Designing a minibinder against the bacterial DNA repair protein RadC

Target sequence (RadC, possibly a single domain): MKRFEDYGDLKDTDILKKILKKDYKEEILLKTLEKIYLNFPEISFDILDQLEEEDKNLLFSIFQFYERIKEKEKRIRSPKDVFSLLKDIEKRRQENFIVISLDSSMKIIQKRTVFIGTLNTTFVHPREVFADPIVDRACGIIVAHNHPSSNVEPSSEDDLVTSRLVDAGKILGIEVYDHIILSKDSYYSYKEKKPEFFR

Starting binder, 89 residues: STLLENIFLNPPEDLGENREPYEKALLFQEYQKEEARKQEKEAKTPEEKRRVYEDQEGDVAVLVRAYRKLGVRVWVREPDGTVKVYEPQ

In silico complex, binder last:
Amino acid sequence: MKRFEDYGDLKDTDILKKILKKDYKEEILLKTLEKIYLNFPEISFDILDQLEEEDKNLLFSIFQFYERIKEKEKRIRSPKDVFSLLKDIEKRRQENFIVISLDSSMKIIQKRTVFIGTLNTTFVHPREVFADPIVDRACGIIVAHNHPSSNVEPSSEDDLVTSRLVDAGKILGIEVYDHIILSKDSYYSYKEKKPEFFR
Amino acid sequence: STLLENIFLNPPEDLGENREPYEKALLFQEYQKEEARKQEKEAKTPEEKRRVYEDQEGDVAVLVRAYRKLGVRVWVREPDGTVKVYEPQ
Repeated sequence: MKRFEDYGDLKDTDILKKILKKDYKEEILLKTLEKIYLNFPEISFDILDQLEEEDKNLLFSIFQFYERIKEKEKRIRSPKDVFSLLKDIEKRRQENFIVISLDSSMKIIQKRTVFIGTLNTTFVHPREVFADPIVDRACGIIVAHNHPSSNVEPSSEDDLVTSRLVDAGKILGIEVYDHIILSKDSYYSYKEKKPEFFR
Repeated sequence: STLLENIFLNPPEDLGENREPYEKALLFQEYQKEEARKQEKEAKTPEEKRRVYEDQEGDVAVLVRAYRKLGVRVWVREPDGTVKVYEPQ
């Protein structure tokens, strides 16, 4: 059986030549690669300015697609993994409540923003949290939200929401593994700090 | 008495991989029925009763969507006595 092309032995500039539609001098390919290496995984449209517009769009689209595929393979092993996954949320000016569905191996099935705004038990309701994880066939979930302040300590409303969701999860057989509160550069894990909520 | 009691299910004979999540959806519905009954007991003003009713409408909508995604036909008896039929997705 004839194999498809194997890039394992190619230089990175040779790989770029195969991807890009236009011919570039080696110098331009090297400069482009240097910028990619320096900025990855945060590839912006502007770092590709050495390329013509068509190839900028092409390469940028490939990076976006790769990140989407890579995100689907992620597993959660610790609260730090949740913090890393939700970096884009920690800076938001409103509270965002996120539900992460997980399979039996802690692989992410789906990540959803369920509510945006001031959290309380009226708006963060078990129906909004569990309906989609049931259809996902989730073994369990992790819930998370950000505090726009620098303070990750839970509020009394956060405690009520956590308790209510844990109780519902026990009835449904979809375990709530943790509740993570995020702010810039820090997090609070209920499982680590208040494990009694999960008994 | 709650709107959740007016949901009727017609699952296919073989749910396959959807059997387990269907059973969890049934448990979820029972949980929501109990919460709805509690809220009805506690509501005293017309405004509180309206909010409880609207909350139940949200519960019904979410359950119907979940059952349909699991391949289950759903019938909902409306307060006026009419029956809406929701086909599986």

The site on RadC was mostly helical. It included the nonpolar residues P126, A131, I134, V135, A168, I171 and L172, the charged R127, E128, D132 and R164, and the loop residues H125, R137, G173 and I174. The binder's helix 1 lay along the nonpolar surface, while helix 2 formed salt bridges from D55 and D59 to target R127, and from R65 and K69 to target D132.

Nothing was measured in a lab: the structures and the effect of every substitution came from computational prediction. Each step started from the best design so far and was compared with it. All substitutions were in the binder.

Step 1 was F28L, in helix 1. The phenylalanine had rested against the target's P126, R127, F130, A131, I134 and L172. Predicted binding improved greatly, and L28 was carried forward. Leucine touched only A131, I134 and L172, and binder D55 lost its salt bridge to R127. The shorter contact list did not explain the gain, though a smaller aliphatic side chain may have fitted this patch more comfortably than a ring.

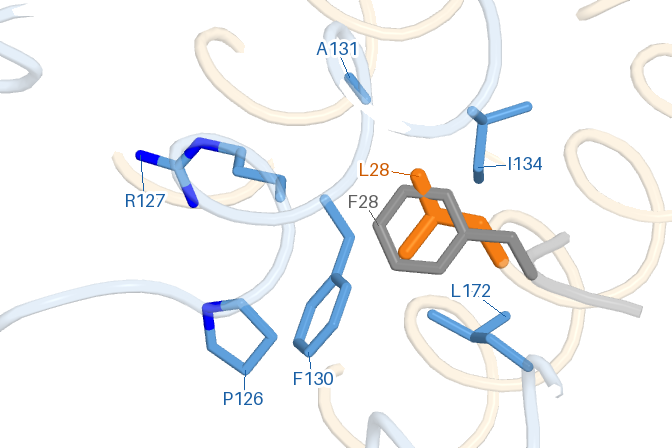
F28L near target P126, R127, F130, A131, I134 and L172, with the old side chain gray, the new one orange and target residues blue. The close-ups each come from a single predicted structure, whose polar contacts are dashed; only those that persist from model to model count as bonds in the text.

Step 2, L27K, replaced a helix 1 leucine that only grazed target I171 and L172. Predicted binding was essentially unchanged, so L27 stayed. Lysine brushed the same residues, suggesting an edge position where a charge could remain in solvent.

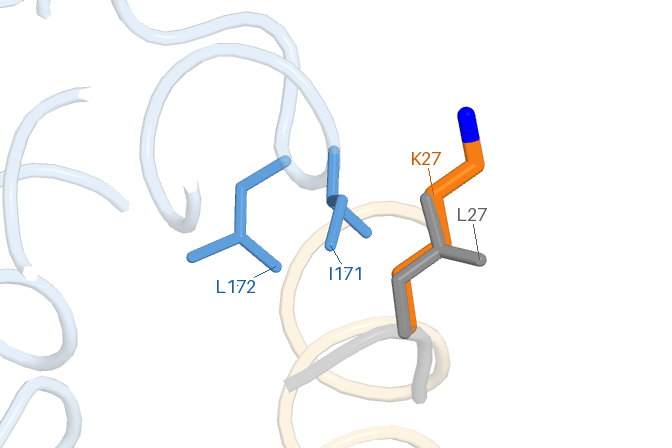
L27K beside target I171 and L172.

Step 3 combined E17Q+G58A. E17, in a loop, had made a backbone hydrogen bond with target R137, and G58, in helix 2, had scarcely reached target R127. The pair improved predicted binding, and both were kept. Q17 preserved the hydrogen bond, A58 packed against R127, and binder D55 exchanged a backbone hydrogen bond with R127 for its earlier salt bridge. Alanine adds a methyl group and favors a helix more than glycine does, which may have helped, but neither substitution was tested alone.

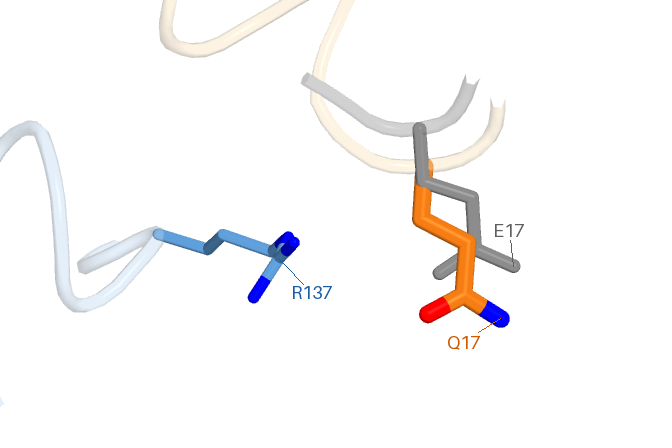
E17Q beside target R137.

Step 4 was Q32L, where the helix 1 glutamine had made only glancing contact with target H125, P126 and R127. A large improvement in predicted binding followed, and L32 joined the best design so far. Leucine settled against R127, while binder D59 stopped packing there but retained its salt bridge. Arginine has a hydrocarbon stem beneath its charged tip, and leucine probably covered it better than the polar glutamine had.

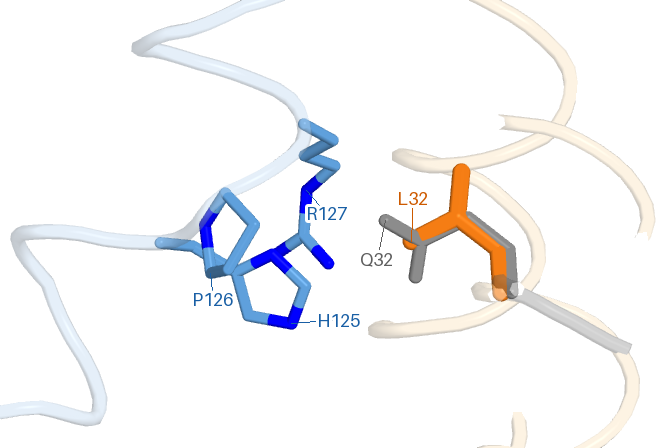
Q32L with target H125, P126 and R127.

Step 5, Q17D, changed the loop residue that had a backbone hydrogen bond with target R137. It left predicted binding about the same, and Q17 was retained. Aspartate made the same bond, as glutamate had, so the side chain here seemed to matter little.

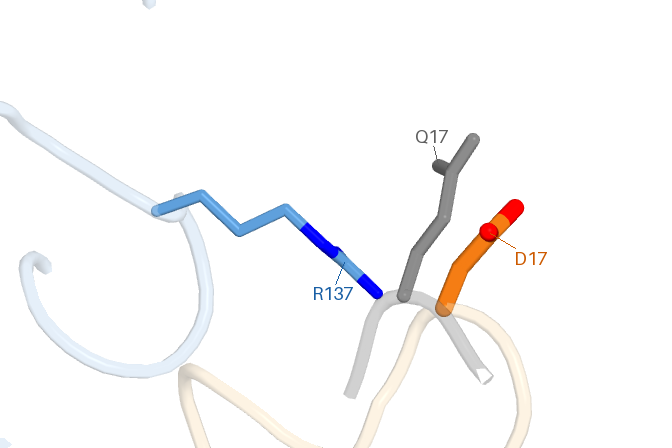
Q17D next to target R137.

In step 6, E35Q removed the charge from a helix 1 glutamate just within reach of target R164. Predicted binding held steady, and the substitution was not adopted. Glutamine was equally peripheral, which suggested that the opposite charges had contributed little.

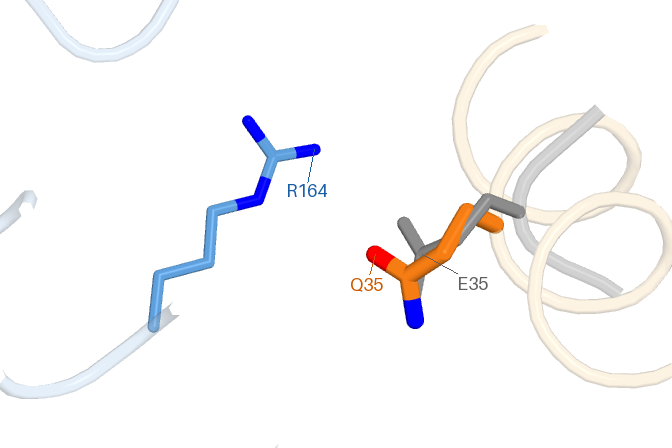
E35Q near target R164.

Step 7 was K24W, in helix 1. The lysine had lain across target I134 and I174 and hydrogen-bonded to the backbone of G173. Predicted binding was sharply reduced, and K24 stayed. The variant could not be placed on the target with confidence, so its contacts were unknown. A bulky, rigid ring was probably a poor replacement for a slender chain ending in an amine.

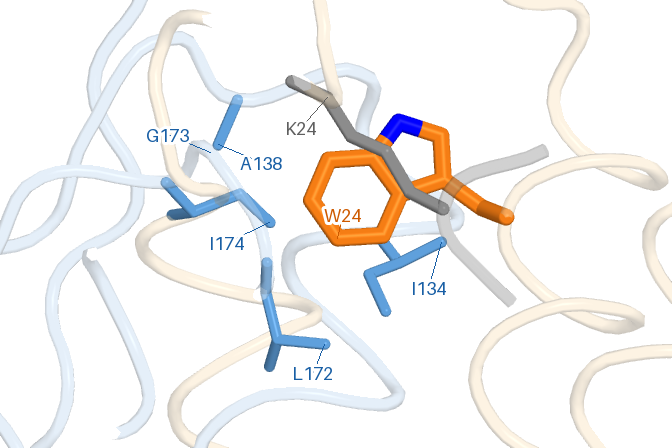
K24W laid onto the earlier design's pose, with target I134, A138, L172, G173 and I174.

Step 8 paired V62A+L70Y in helix 2, where valine had leaned on target R127 and leucine on target V135. Together they greatly reduced predicted binding and were discarded. Both new residues kept those partners, and binder R65 gained a salt bridge to target E128. In helix 1, however, P21 left target I134, L28 left A131, and K24 moved its hydrogen bond from the backbone of G173 to that of L172. Shrinking one side chain while enlarging another may have shifted how the binder sat, though neither could be blamed individually.

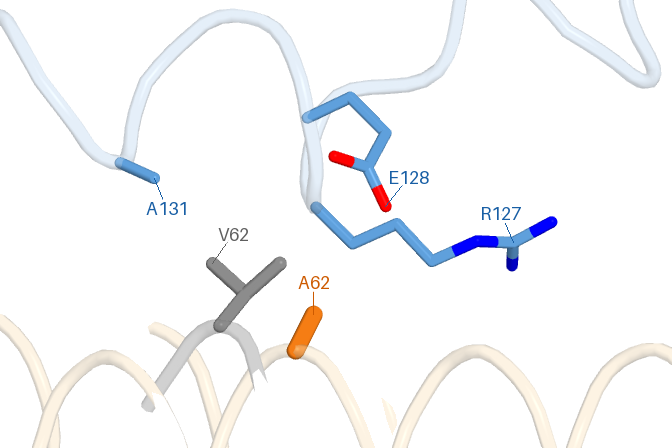
V62A with target R127, E128 and A131.

Step 9, K69R, altered a helix 2 lysine that formed a salt bridge with target D132 and touched V135. There was no real change in predicted binding, and K69 remained. Arginine preserved both interactions but came close to the target's similarly charged R112. Either long, positive side chain appeared to serve.

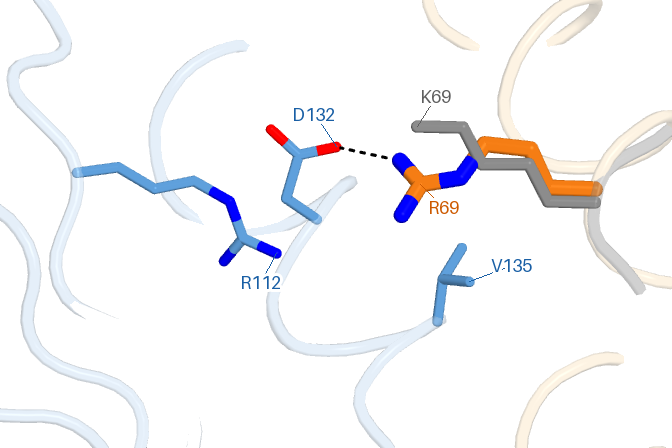
K69R among target R112, D132 and V135.

Step 10 made L32Q+V62N, replacing residues that both packed against target R127. Predicted binding fell steeply, and neither was kept. Q32 only skimmed R127, and N62 only skimmed R127 and E128. Binder D55 began packing on R127, while L27 lost the packing it had by then acquired on target L172. Polar amides probably covered the arginine poorly. Since L32Q undid the large gain of step 4, the separate cost of V62N was unclear.

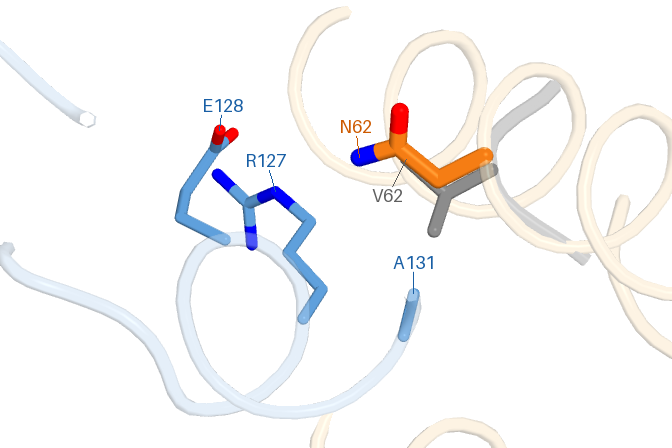
V62N near target R127, E128 and A131.

Step 11 was Y31M. This helix 1 tyrosine had covered target P126, A168 and I171. Predicted binding was effectively unchanged, so Y31 stayed. Methionine held A168 and I171 but not P126. Elsewhere, binder E35 gained a hydrogen bond to target H125, while L27 lost its packing on L172 and R65 its salt bridge to D132. A sizeable nonpolar side chain seemed sufficient, with or without a ring.

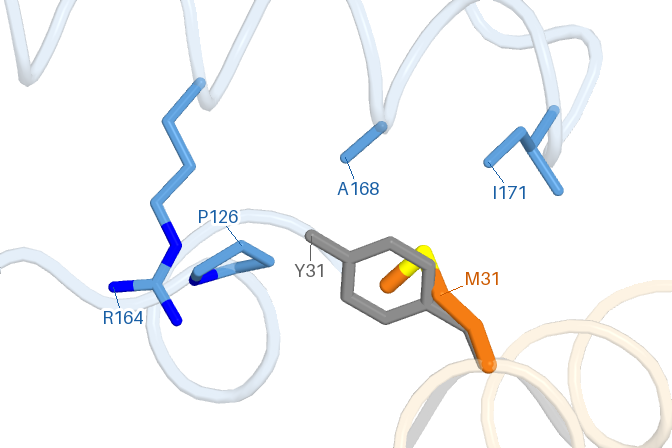
Y31M with target P126, R164, A168 and I171.

Step 12, P21K, replaced a helix 1 proline that sat against target I134 and R137. It reduced predicted binding and was dropped. Lysine packed against V135 and R137 and hydrogen-bonded to the V135 backbone, but missed I134. Binder E20 gained a salt bridge to R137, K24 gained a hydrogen bond to the L172 backbone, and R65 lost its bridge to D132. The added polar contacts apparently did not make up for proline's compact fit on I134, or perhaps its rigidity.

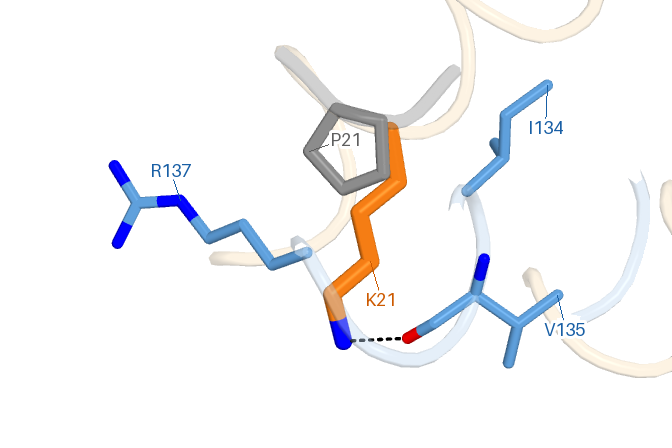
P21K beside target I134, V135 and R137.

Step 13 tried K24M at the lysine that spanned target I134 and I174 and bonded to the G173 backbone. The reduction in predicted binding was large, and lysine was retained. The binder took a different pose, in which M24 had no consistent target contact. Methionine has a similar shape but no amine, so the charged, hydrogen-bonding tip probably helped hold the original arrangement.

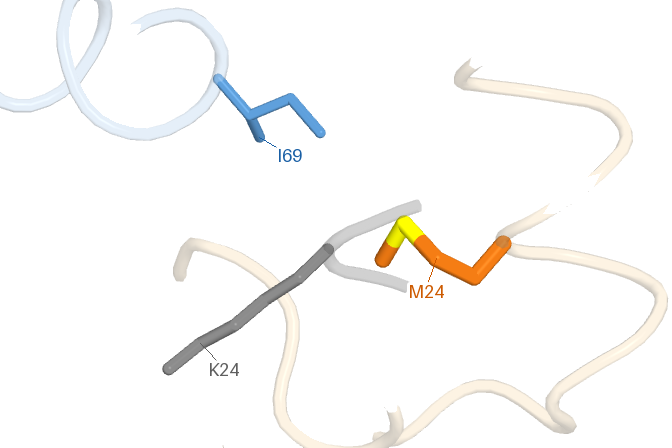
K24M with the old binder laid onto the new pose, showing target I69.

Step 14 combined N18M+E35R in helix 1. Asparagine had hydrogen-bonded to target R137, and glutamate had lightly touched target R164. Predicted binding was reduced, and both were set aside. M18 merely grazed R137, while R35 packed against and hydrogen-bonded to target H125 but brought its positive charge near R164. The lost hydrogen bond, the repulsion or both could have been responsible.

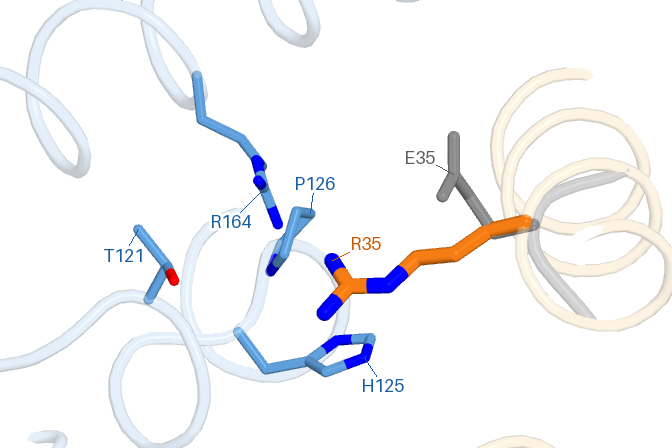
E35R among target T121, H125, P126 and R164.

Step 15, Y31D, changed the tyrosine lying over target P126, A168 and I171. Predicted binding dropped heavily, and Y31 was kept. Aspartate made only faint contact with I171. Binder L27 lost its packing on target L172 and A58 on R127, although D59 now packed on R127 and E35 hydrogen-bonded to H125. Given that methionine had been tolerated, the likely problem was a short, charged side chain leaving a nonpolar patch uncovered.

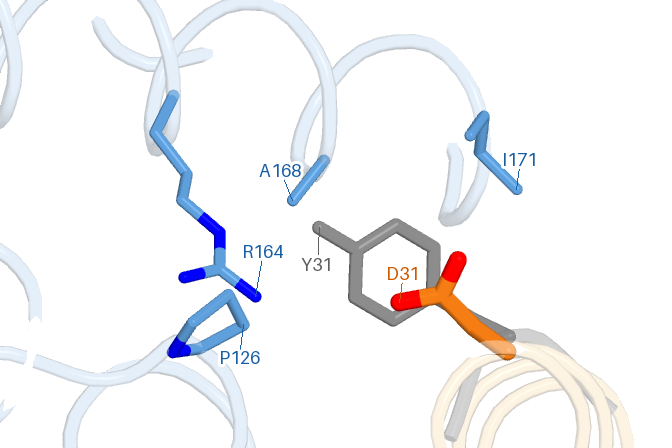
Y31D with target P126, R164, A168 and I171.

Step 16 was K24H, again at the lysine contacting target I134, I174 and the G173 backbone. Histidine reduced predicted binding and was not adopted. It kept I134 but lost the other partners, and binder R65 lost its salt bridge to D132. The penalty was smaller than with tryptophan or methionine, yet all three results suggested a need for both lysine's reach and its amine.

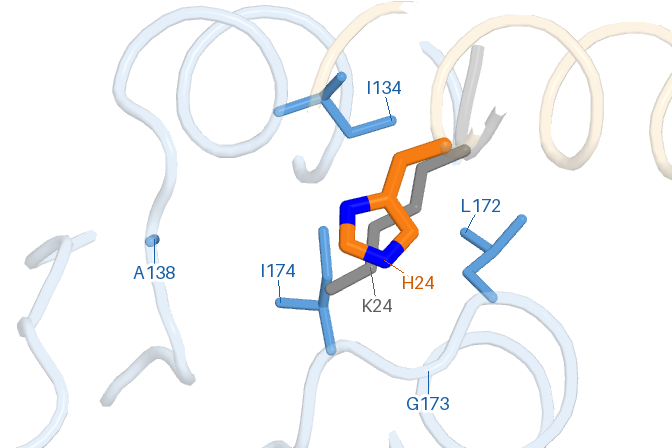
K24H near target I134, A138, L172, G173 and I174.

Step 17 made L27F+L32K in helix 1, where the leucines had rested on target L172 and R127, respectively. Predicted binding was greatly reduced, and both leucines stayed. No reliable pose emerged. Lysine may have been repelled by R127, or phenylalanine may have crowded L172, but the effects could not be separated.

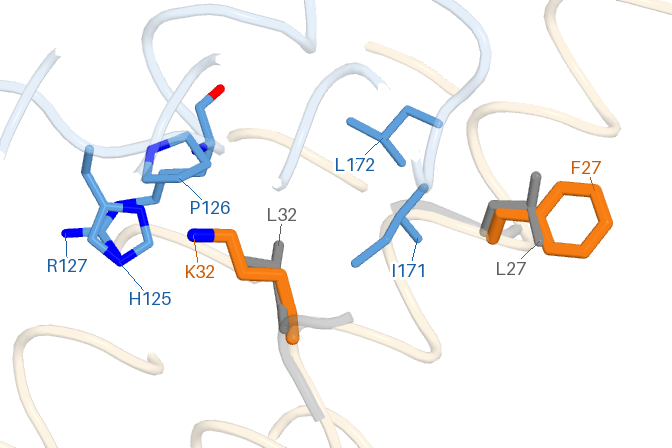
L27F+L32K laid onto the earlier design's pose, with target H125, P126, R127, I171 and L172.

The best design overall was the one from step 4, carrying E17Q+F28L+Q32L+G58A. Its interface was modelled with confidence, and its predicted binding was greatly improved over the start.

Final binder sequence: STLLENIFLNPPEDLGQNREPYEKALLLQEYLKEEARKQEKEAKTPEEKRRVYEDQEADVAVLVRAYRKLGVRVWVREPDGTVKVYEPQ

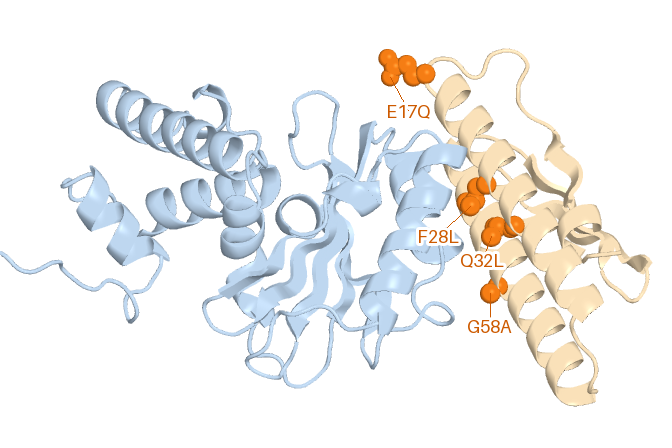
The final complex, with the target pale blue, the binder pale orange and side chains that differ from the start as orange spheres.

Against this target, the predictions favored a well-fitted nonpolar face on helix 1: proline at 21 on target I134, leucine rather than phenylalanine at 28 against A131, I134 and L172, and tyrosine or methionine at 31 over A168 and I171. They strongly favored lysine at 24, reaching the target's G173 backbone, and leucine at 32, against R127. That arginine was also flanked by binder A58 and V62 and the acidic D55 and D59, although their individual contributions were not isolated. Either lysine or arginine at 69 suited target D132.

Positions 17, 27 and 35 tolerated aspartate, lysine and glutamine, respectively, without a predicted gain. The predictions argued against replacing K24, putting lysine at 21 or aspartate at 31, and making 32 polar. They also disfavored V62A+L70Y and N18M+E35R as pairs. Fit on the nonpolar surface and around R127 appeared to matter more than adding polar contacts.